Biochemist: Which surface of the target does this antibody Fv cover? The target is an archaeal RelE/ParE family toxin from a type II toxin-antitoxin system.

Target sequence: MTFTVTLASQPRKFIKKLSEPNLARVFKKLDALSSNPLPKGAKIVEGRREKTYRVRAGDIRILYTVFWEEKVVLISIIDRRPTAYR

Starting Fv: VH: QVQLVQSGAEVKKPGSSVKVSCKASGGTFSKHAISWVRQAPGQGLEWMGGIFPANGVTNYAQKFQGRVTITADESTSTAYMELSSLRSEDTAVYYCARAELSILEGLDIWGQGTMVTVSS VL: DIQMTQSPSTLSASVGDRVTITCRASRDIDFEVAWYQQKPGKAPKLLIYLDDRLQSGVPSRFSGSGSGTEFTLTISSLQPDDFATYYCQQIYDYLLLTFGGGTKVEIK

Backbone model:
Amino acid sequence: MTFTVTLASQPRKFIKKLSEPNLARVFKKLDALSSNPLPKGAKIVEGRREKTYRVRAGDIRILYTVFWEEKVVLISIIDRRPTAYR
Amino acid sequence: QVQLVQSGAEVKKPGSSVKVSCKASGGTFSKHAISWVRQAPGQGLEWMGGIFPANGVTNYAQKFQGRVTITADESTSTAYMELSSLRSEDTAVYYCARAELSILEGLDIWGQGTMVTVSS
Amino acid sequence: DIQMTQSPSTLSASVGDRVTITCRASRDIDFEVAWYQQKPGKAPKLLIYLDDRLQSGVPSRFSGSGSGTEFTLTISSLQPDDFATYYCQQIYDYLLLTFGGGTKVEIK
Repeated sequence: MTFTVTLASQPRKFIKKLSEPNLARVFKKLDALSSNPLPKGAKIVEGRREKTYRVRAGDIRILYTVFWEEKVVLISIIDRRPTAYR
Repeated sequence: QVQLVQSGAEVKKPGSSVKVSCKASGGTFSKHAISWVRQAPGQGLEWMGGIFPANGVTNYAQKFQGRVTITADESTSTAYMELSSLRSEDTAVYYCARAELSILEGLDIWGQGTMVTVSS
Repeated sequence: DIQMTQSPSTLSASVGDRVTITCRASRDIDFEVAWYQQKPGKAPKLLIYLDDRLQSGVPSRFSGSGSGTEFTLTISSLQPDDFATYYCQQIYDYLLLTFGGGTKVEIK
């Protein structure tokens, strides 16, 4: 089962500013979601109206919703965790 | 390695239809968007339409709406483009091309092209 | 439809020249432009995506820049292999992609 991965406006703008290694890491993770939108390590994000999951690519987190009937994974947020005091 | 291999050249009469195939090998077919792009002799690239094989959603350029049909067969990793009511102006090389996961990465792999000649 | 207007349509240059090709979108498309190189009898080759990112294997003499409605492809020092036709493409409306009209770079 394969899903179409679609990016909302914020993720599109965020990836523009990534270094090439981080861009490749994010794209690899999105490819994995296309094949399995609920991978090991995916976690539910509480307090969202639509059921929202989170995965990580290094210190970059990716928030998404799965539309099972449409076979779509909508990426709603991509951001970076603060790097201080890791 | 990922390759897109297209069917061979065709000579067609005006008013007929042509169906060009595009077979993907060396990668996962259903993860990519497939586009069809044509180029008349001495002219530029013209996007005709595309398909998302995972869910079968198609989109067509307005110029070709009603004459073009794009399909995909996941079991054979093959996309098809059929253009009907052919005219001499449809003489062109027809390319299939793919984008990774999302079209944000551009069309990174192209087929070799299929020459379609429409003449009486 | 988003129209992409490319200029110039033809450009004569010598090896070593700095070459700049311009593409203008009919509306704000942020940075969502790709650039392609095509040689006679060959399929197009992706050079640049997301305005300024080089595709793997593309020489660093190629660069892209721009935002909003105006985008440029620059070849910093033209090489013999670079005589070709170049196309921009908007990817902003990913349901209705459009190409620029092309720029043929010819030997002077």

Structural biologist: It covers the N-terminal strand, the helices that follow, and a patch around E70. Numbering is sequential along each chain, and residues without a VH or VL label are the target's. Every structure and effect on binding here is computed, not measured.

Biochemist: What does VH L104G do?

Structural biologist: It is expected to hurt. This CDR-H3 leucine rests against target R12, and with glycine the complex cannot be placed reliably. Lost packing or a looser loop may be responsible in this background.

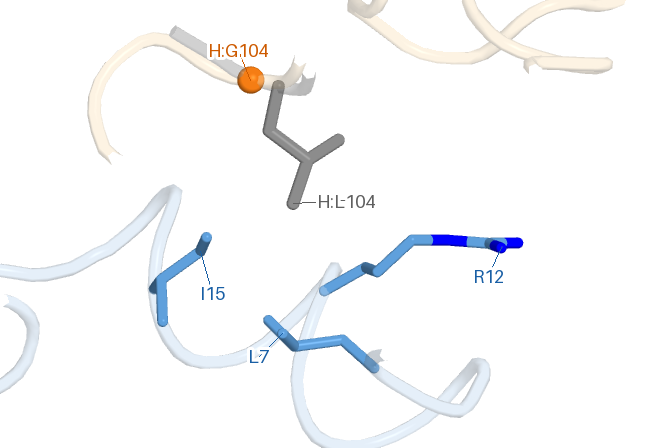
VH L104G near target L7, R12 and I15, with the old side chain gray, the new residue orange and the target blue. These views use one predicted model apiece and draw its polar contacts as dashes; the text counts only contacts that most of the models share.

Biochemist: And VH S30N + VH L104G?

Structural biologist: The modelled interaction gets weaker. The CDR-H1 serine touches and hydrogen-bonds to target T2, while the candidate has no dependable pose. Since the glycine is unfavorable alone, the asparagine's effect is unclear.

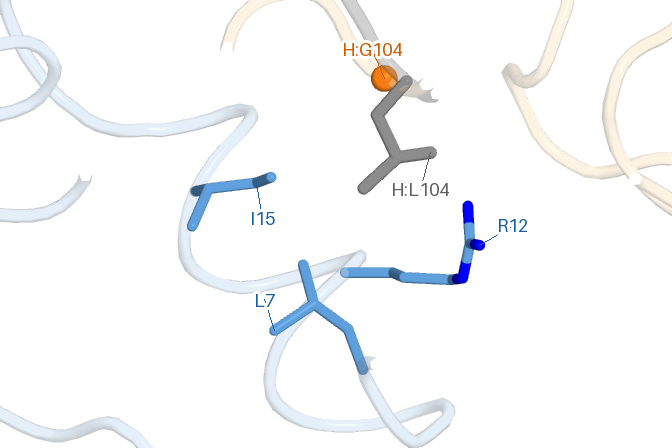
VH L104G beside target L7, R12 and I15.

Biochemist: What about VH E105R + VL I29D?

Structural biologist: The pair is predicted to stabilize the complex greatly and becomes the incumbent, our best design so far. The CDR-H3 arginine lies against target F27, as glutamate does, and neither residue at VL 29 in CDR-L1 makes steady contact. Nearby, VL D30 gains a hydrogen bond to S9, and VL F31 trades packing against K13 and K16 for a backbone hydrogen bond to K16. CDR-L1 may be settling differently, but neither mutation can take sole credit.

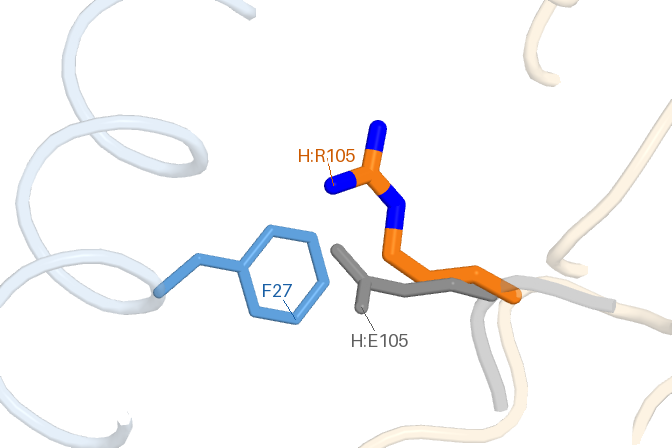
VH E105R beside target F27.

Biochemist: How does VL D30G fare?

Structural biologist: It is expected to help, and is carried forward. Aspartate's hydrogen bond to target S9 gives way to one from the glycine backbone to K16. VL F31 loses its own bond to K16 but packs against R12. Glycine's flexibility may let the loop fit this helix better.

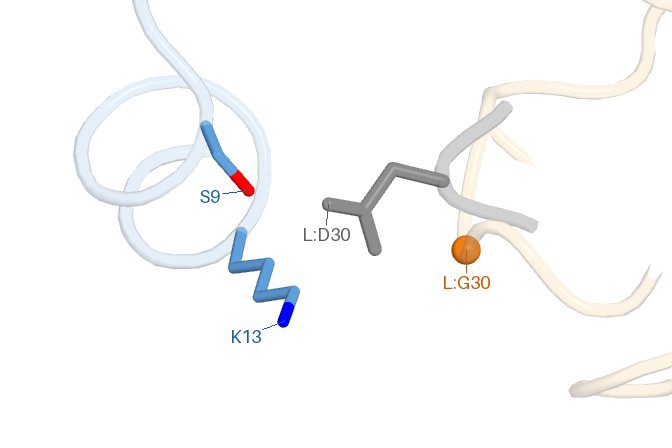
VL D30G with target S9 and K13.

Biochemist: And VH L101K + VL G30D?

Structural biologist: This candidate is predicted to destabilize the complex. The CDR-H3 leucine grazes target F27 and D31, whereas lysine finds no lasting partner. The restored aspartate bonds to S9 and pairs with K13, but glycine's bond to K16 goes. Undoing a favorable mutation probably contributes, despite the added salt bridge.

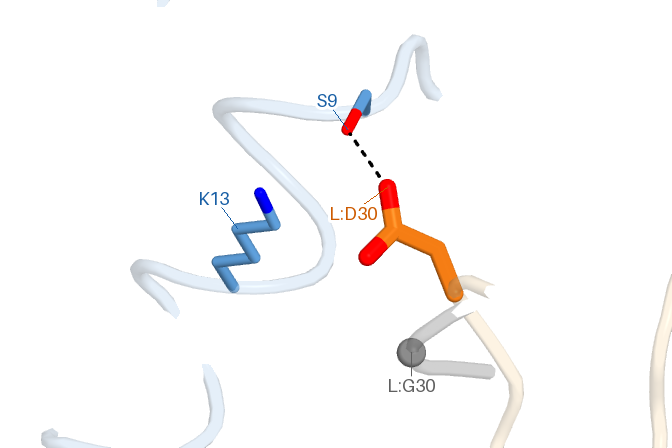
VL G30D with target S9 and K13.

Biochemist: What happens with VH R105Y?

Structural biologist: The modelled interaction is essentially unchanged, so the incumbent stays. Tyrosine gives up arginine's contact with target F27 without a steady replacement, while VL Y94 gains packing against L7, perhaps compensating.

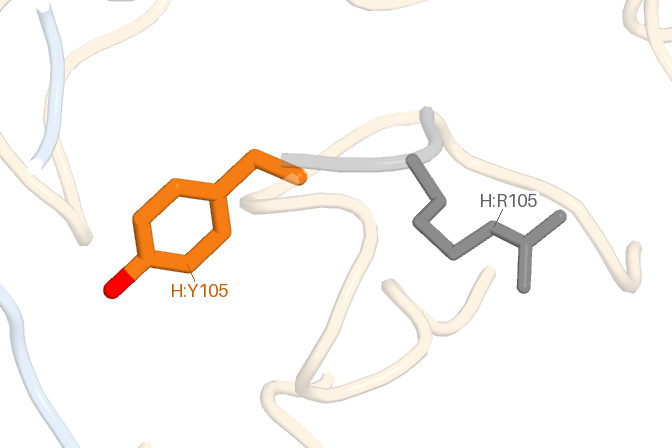
VH R105Y, with the old binder laid onto the new pose and no target residue close enough to draw.

Biochemist: What of VL E32V + VL I91S?

Structural biologist: The modelled interaction gets much weaker. The CDR-L1 glutamate forms a salt bridge with target R12, which also hydrogen-bonds to the CDR-L3 isoleucine's backbone. Valine only brushes K16, and serine makes no stable contact. Releasing R12 is the likely cost, though the mutations cannot be separated.

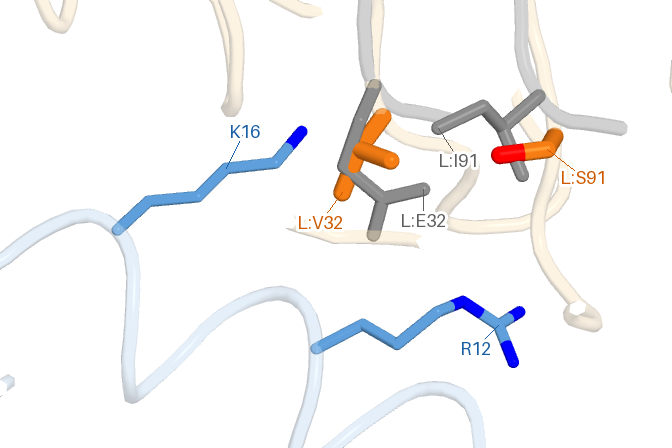
VL E32V + VL I91S with target R12 and K16.

Biochemist: And VL D51A?

Structural biologist: It is expected to hurt badly. This CDR-L2 aspartate lies against target K16 and forms a salt bridge with it. Alanine cannot pair with that charge, which may be why no reliable pose emerges.

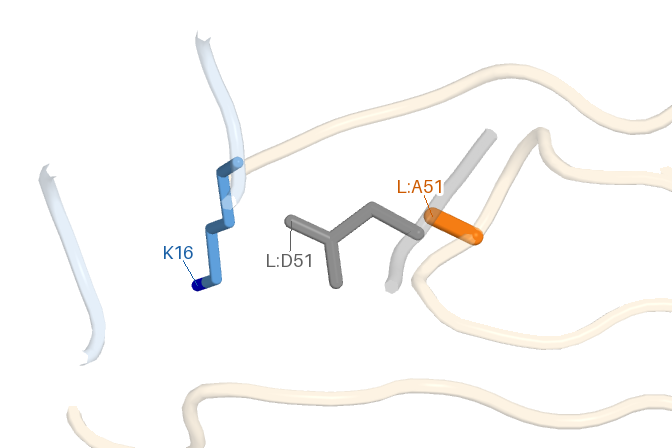
VL D51A beside target K16.

Biochemist: Does VH I103L change anything?

Structural biologist: Predicted binding stays about level, and the mutation is not kept. Neither isomer steadily touches the target from this CDR-H3 position, although VH K31 loses its contact with S34.

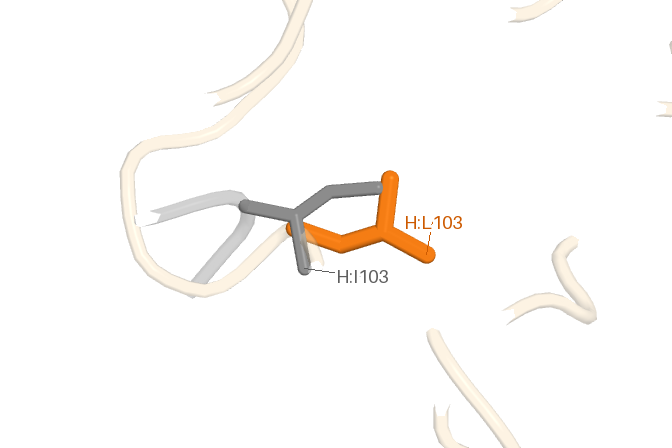
VH I103L, with no target residue near enough to draw.

Biochemist: How about VL L50R?

Structural biologist: It is predicted to destabilize the complex severely. The CDR-L2 leucine covers target I15 and L23, and the arginine candidate has no trustworthy pose. A long, charged side chain probably suits that hydrophobic patch poorly, especially beside positive K16.

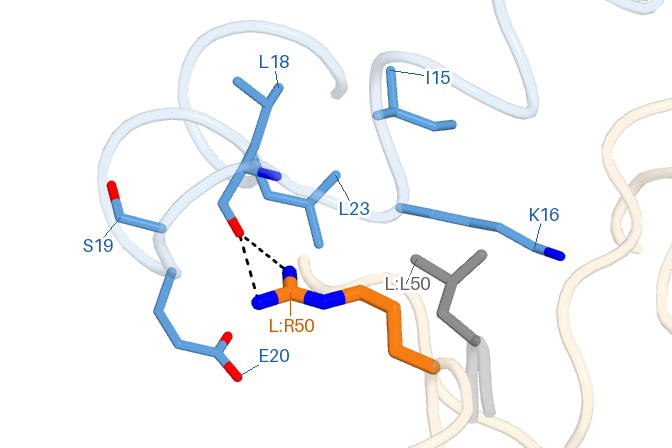
VL L50R among target I15, K16, L18, S19, E20 and L23.

Biochemist: And VH N55H?

Structural biologist: The modelled interaction gets far weaker. The CDR-H2 asparagine hydrogen-bonds to the backbone of target E70. Histidine instead bonds to T4 and the T2 backbone and leans on K71, while VH S30 loses touch with T2. The larger ring may displace the loops, so new contacts need not mean a better fit.

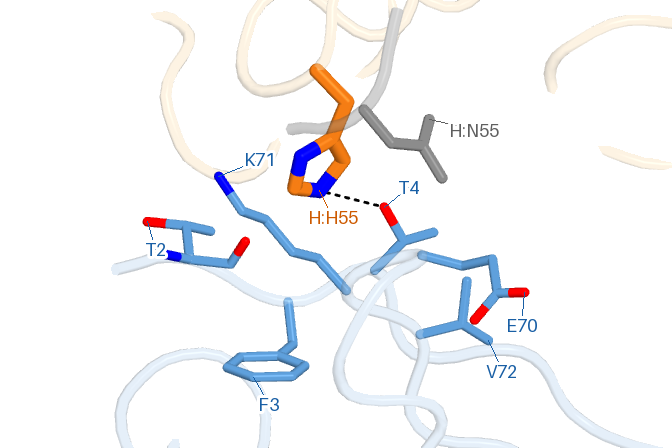
VH N55H with target T2, T4, E70 and K71.

Biochemist: What does VH K31D + VL F31K do?

Structural biologist: It is expected to hurt greatly. The CDR-H1 lysine forms a salt bridge with target D31, bonds to S35 and touches T2 and S34, while the CDR-L1 phenylalanine rests on R12. The candidate cannot be placed with confidence. Both mutations would bring like charges together, so either could be responsible.

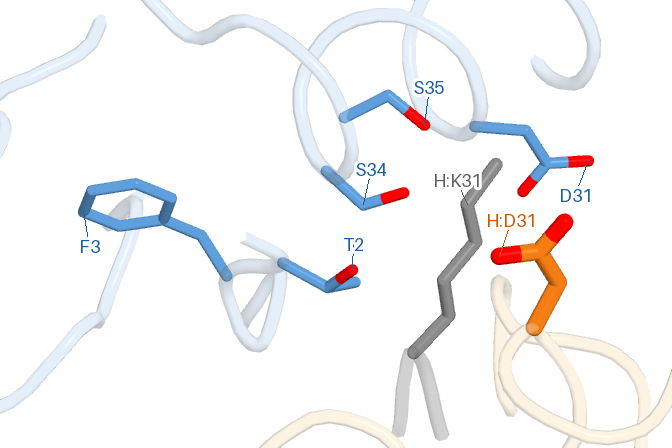
VH K31D with target T2, D31, S34 and S35.

Biochemist: And VH F52D + VH R105S?

Structural biologist: They are predicted to destabilize the complex strongly. In CDR-H2, aspartate keeps phenylalanine's contact with target T4 and adds a hydrogen bond, but serine scarcely reaches F27, where arginine packs. Both replacements are smaller and probably bury less surface.

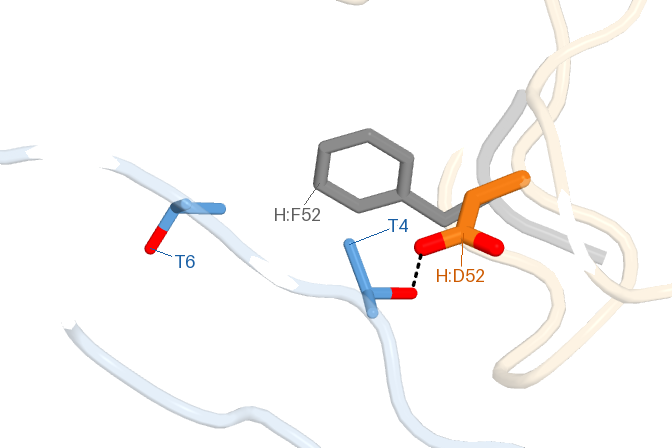
VH F52D beside target T4 and T6.

Biochemist: What happens with VH S30T + VL R53T?

Structural biologist: The pair is expected to hurt severely. The serine touches target T2. The CDR-L2 arginine bonds to the backbones of I15, K16 and L18, pairs with E20 and rests against L23. No convincing pose remains, plausibly because threonine cannot span that network, though neither mutation is isolated.

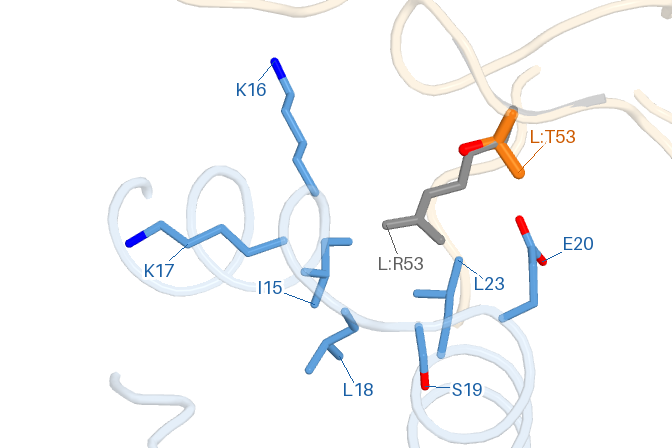
VL R53T, laid onto the earlier design's pose, with target I15, K16, L18, E20 and L23.

Biochemist: What about VL D51H + VL Y94I?

Structural biologist: The modelled interaction gets much weaker. Histidine still touches target K16 but loses the salt bridge, which VL E32 picks up. In CDR-L3, tyrosine lies against T6 and bonds to the L7 backbone, and isoleucine does neither. Either loss could matter.

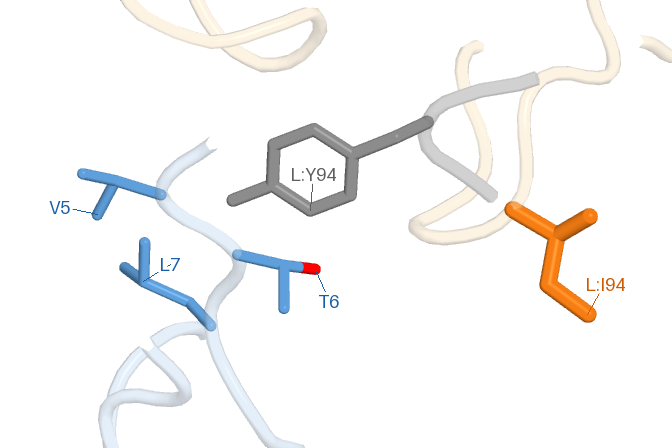
VL Y94I with target V5, T6 and L7.

Biochemist: How does VH F52L fare?

Structural biologist: It is expected to hurt. Leucine contacts target T4 just as phenylalanine does, so that contact does not explain the result. Elsewhere, VH K31 leaves S34 and VL F31 leaves R12. A flat ring may seat the antibody better on the strand.

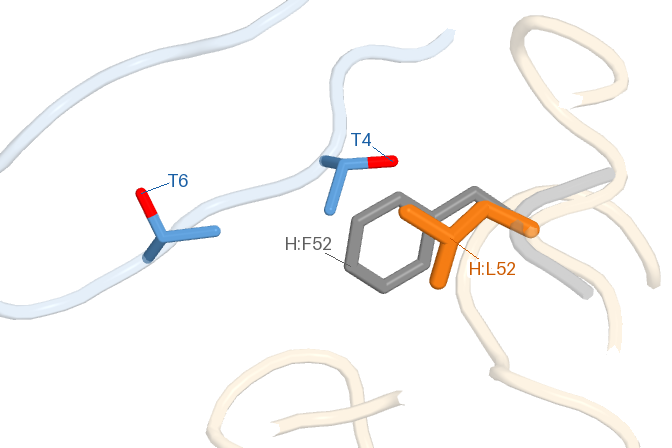
VH F52L beside target T4 and T6.

Biochemist: And VH L104G + VH R105Y?

Structural biologist: The modelled interaction gets stronger, making this the incumbent. Leucine's packing against target L7 and R12 goes, and glycine only skims F27. Tyrosine replaces arginine's F27 contact with a hydrogen bond to the V5 backbone. VH L101 gains contact with V5, VH A54 with T2, and VL Y94 with L7. In the predictions, tyrosine alone is neutral and glycine is unfavorable in the starting design, so context seems to matter: removing the leucine may give tyrosine room to reach the strand.

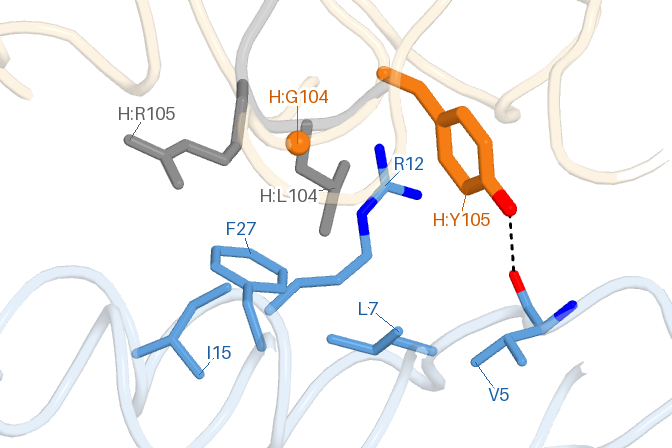
VH L104G + VH R105Y with target V5, L7, R12, I15 and F27.

Biochemist: Which design is best overall?

Structural biologist: That one, carrying VH L104G + VH E105Y + VL I29D + VL D30G. Its modelled interaction is far stronger than the starting design's, and its interface is confidently predicted.

Final Fv: VH: QVQLVQSGAEVKKPGSSVKVSCKASGGTFSKHAISWVRQAPGQGLEWMGGIFPANGVTNYAQKFQGRVTITADESTSTAYMELSSLRSEDTAVYYCARAELSIGYGLDIWGQGTMVTVSS VL: DIQMTQSPSTLSASVGDRVTITCRASRDDGFEVAWYQQKPGKAPKLLIYLDDRLQSGVPSRFSGSGSGTEFTLTISSLQPDDFATYYCQQIYDYLLLTFGGGTKVEIK

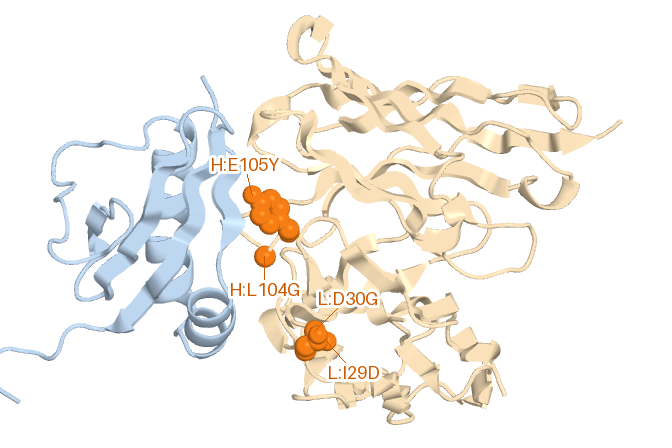
The whole final complex, with the target pale blue, the binder pale orange and side chains that differ from the start as orange spheres.

Biochemist: So what does this target want from a binder?

Structural biologist: The predictions favor acidic VL E32 and VL D51 facing target R12 and K16, and basic VL R53 and VH K31 facing E20 and D31. They favor aromatic VH F52 and VL Y94 along the strand, VL F31 against the helix, hydrophobic VH L101 near F27, and compact VH N55 at the E70 backbone. Glycine suits VL 30, and suits VH 104 when paired with VH Y105. Several of these preferences rest on paired mutations. The predictions argue against stripping those salt bridges, bringing like charges together, replacing VL L50 with arginine, enlarging VH N55 to histidine, or removing the ring from VH F52.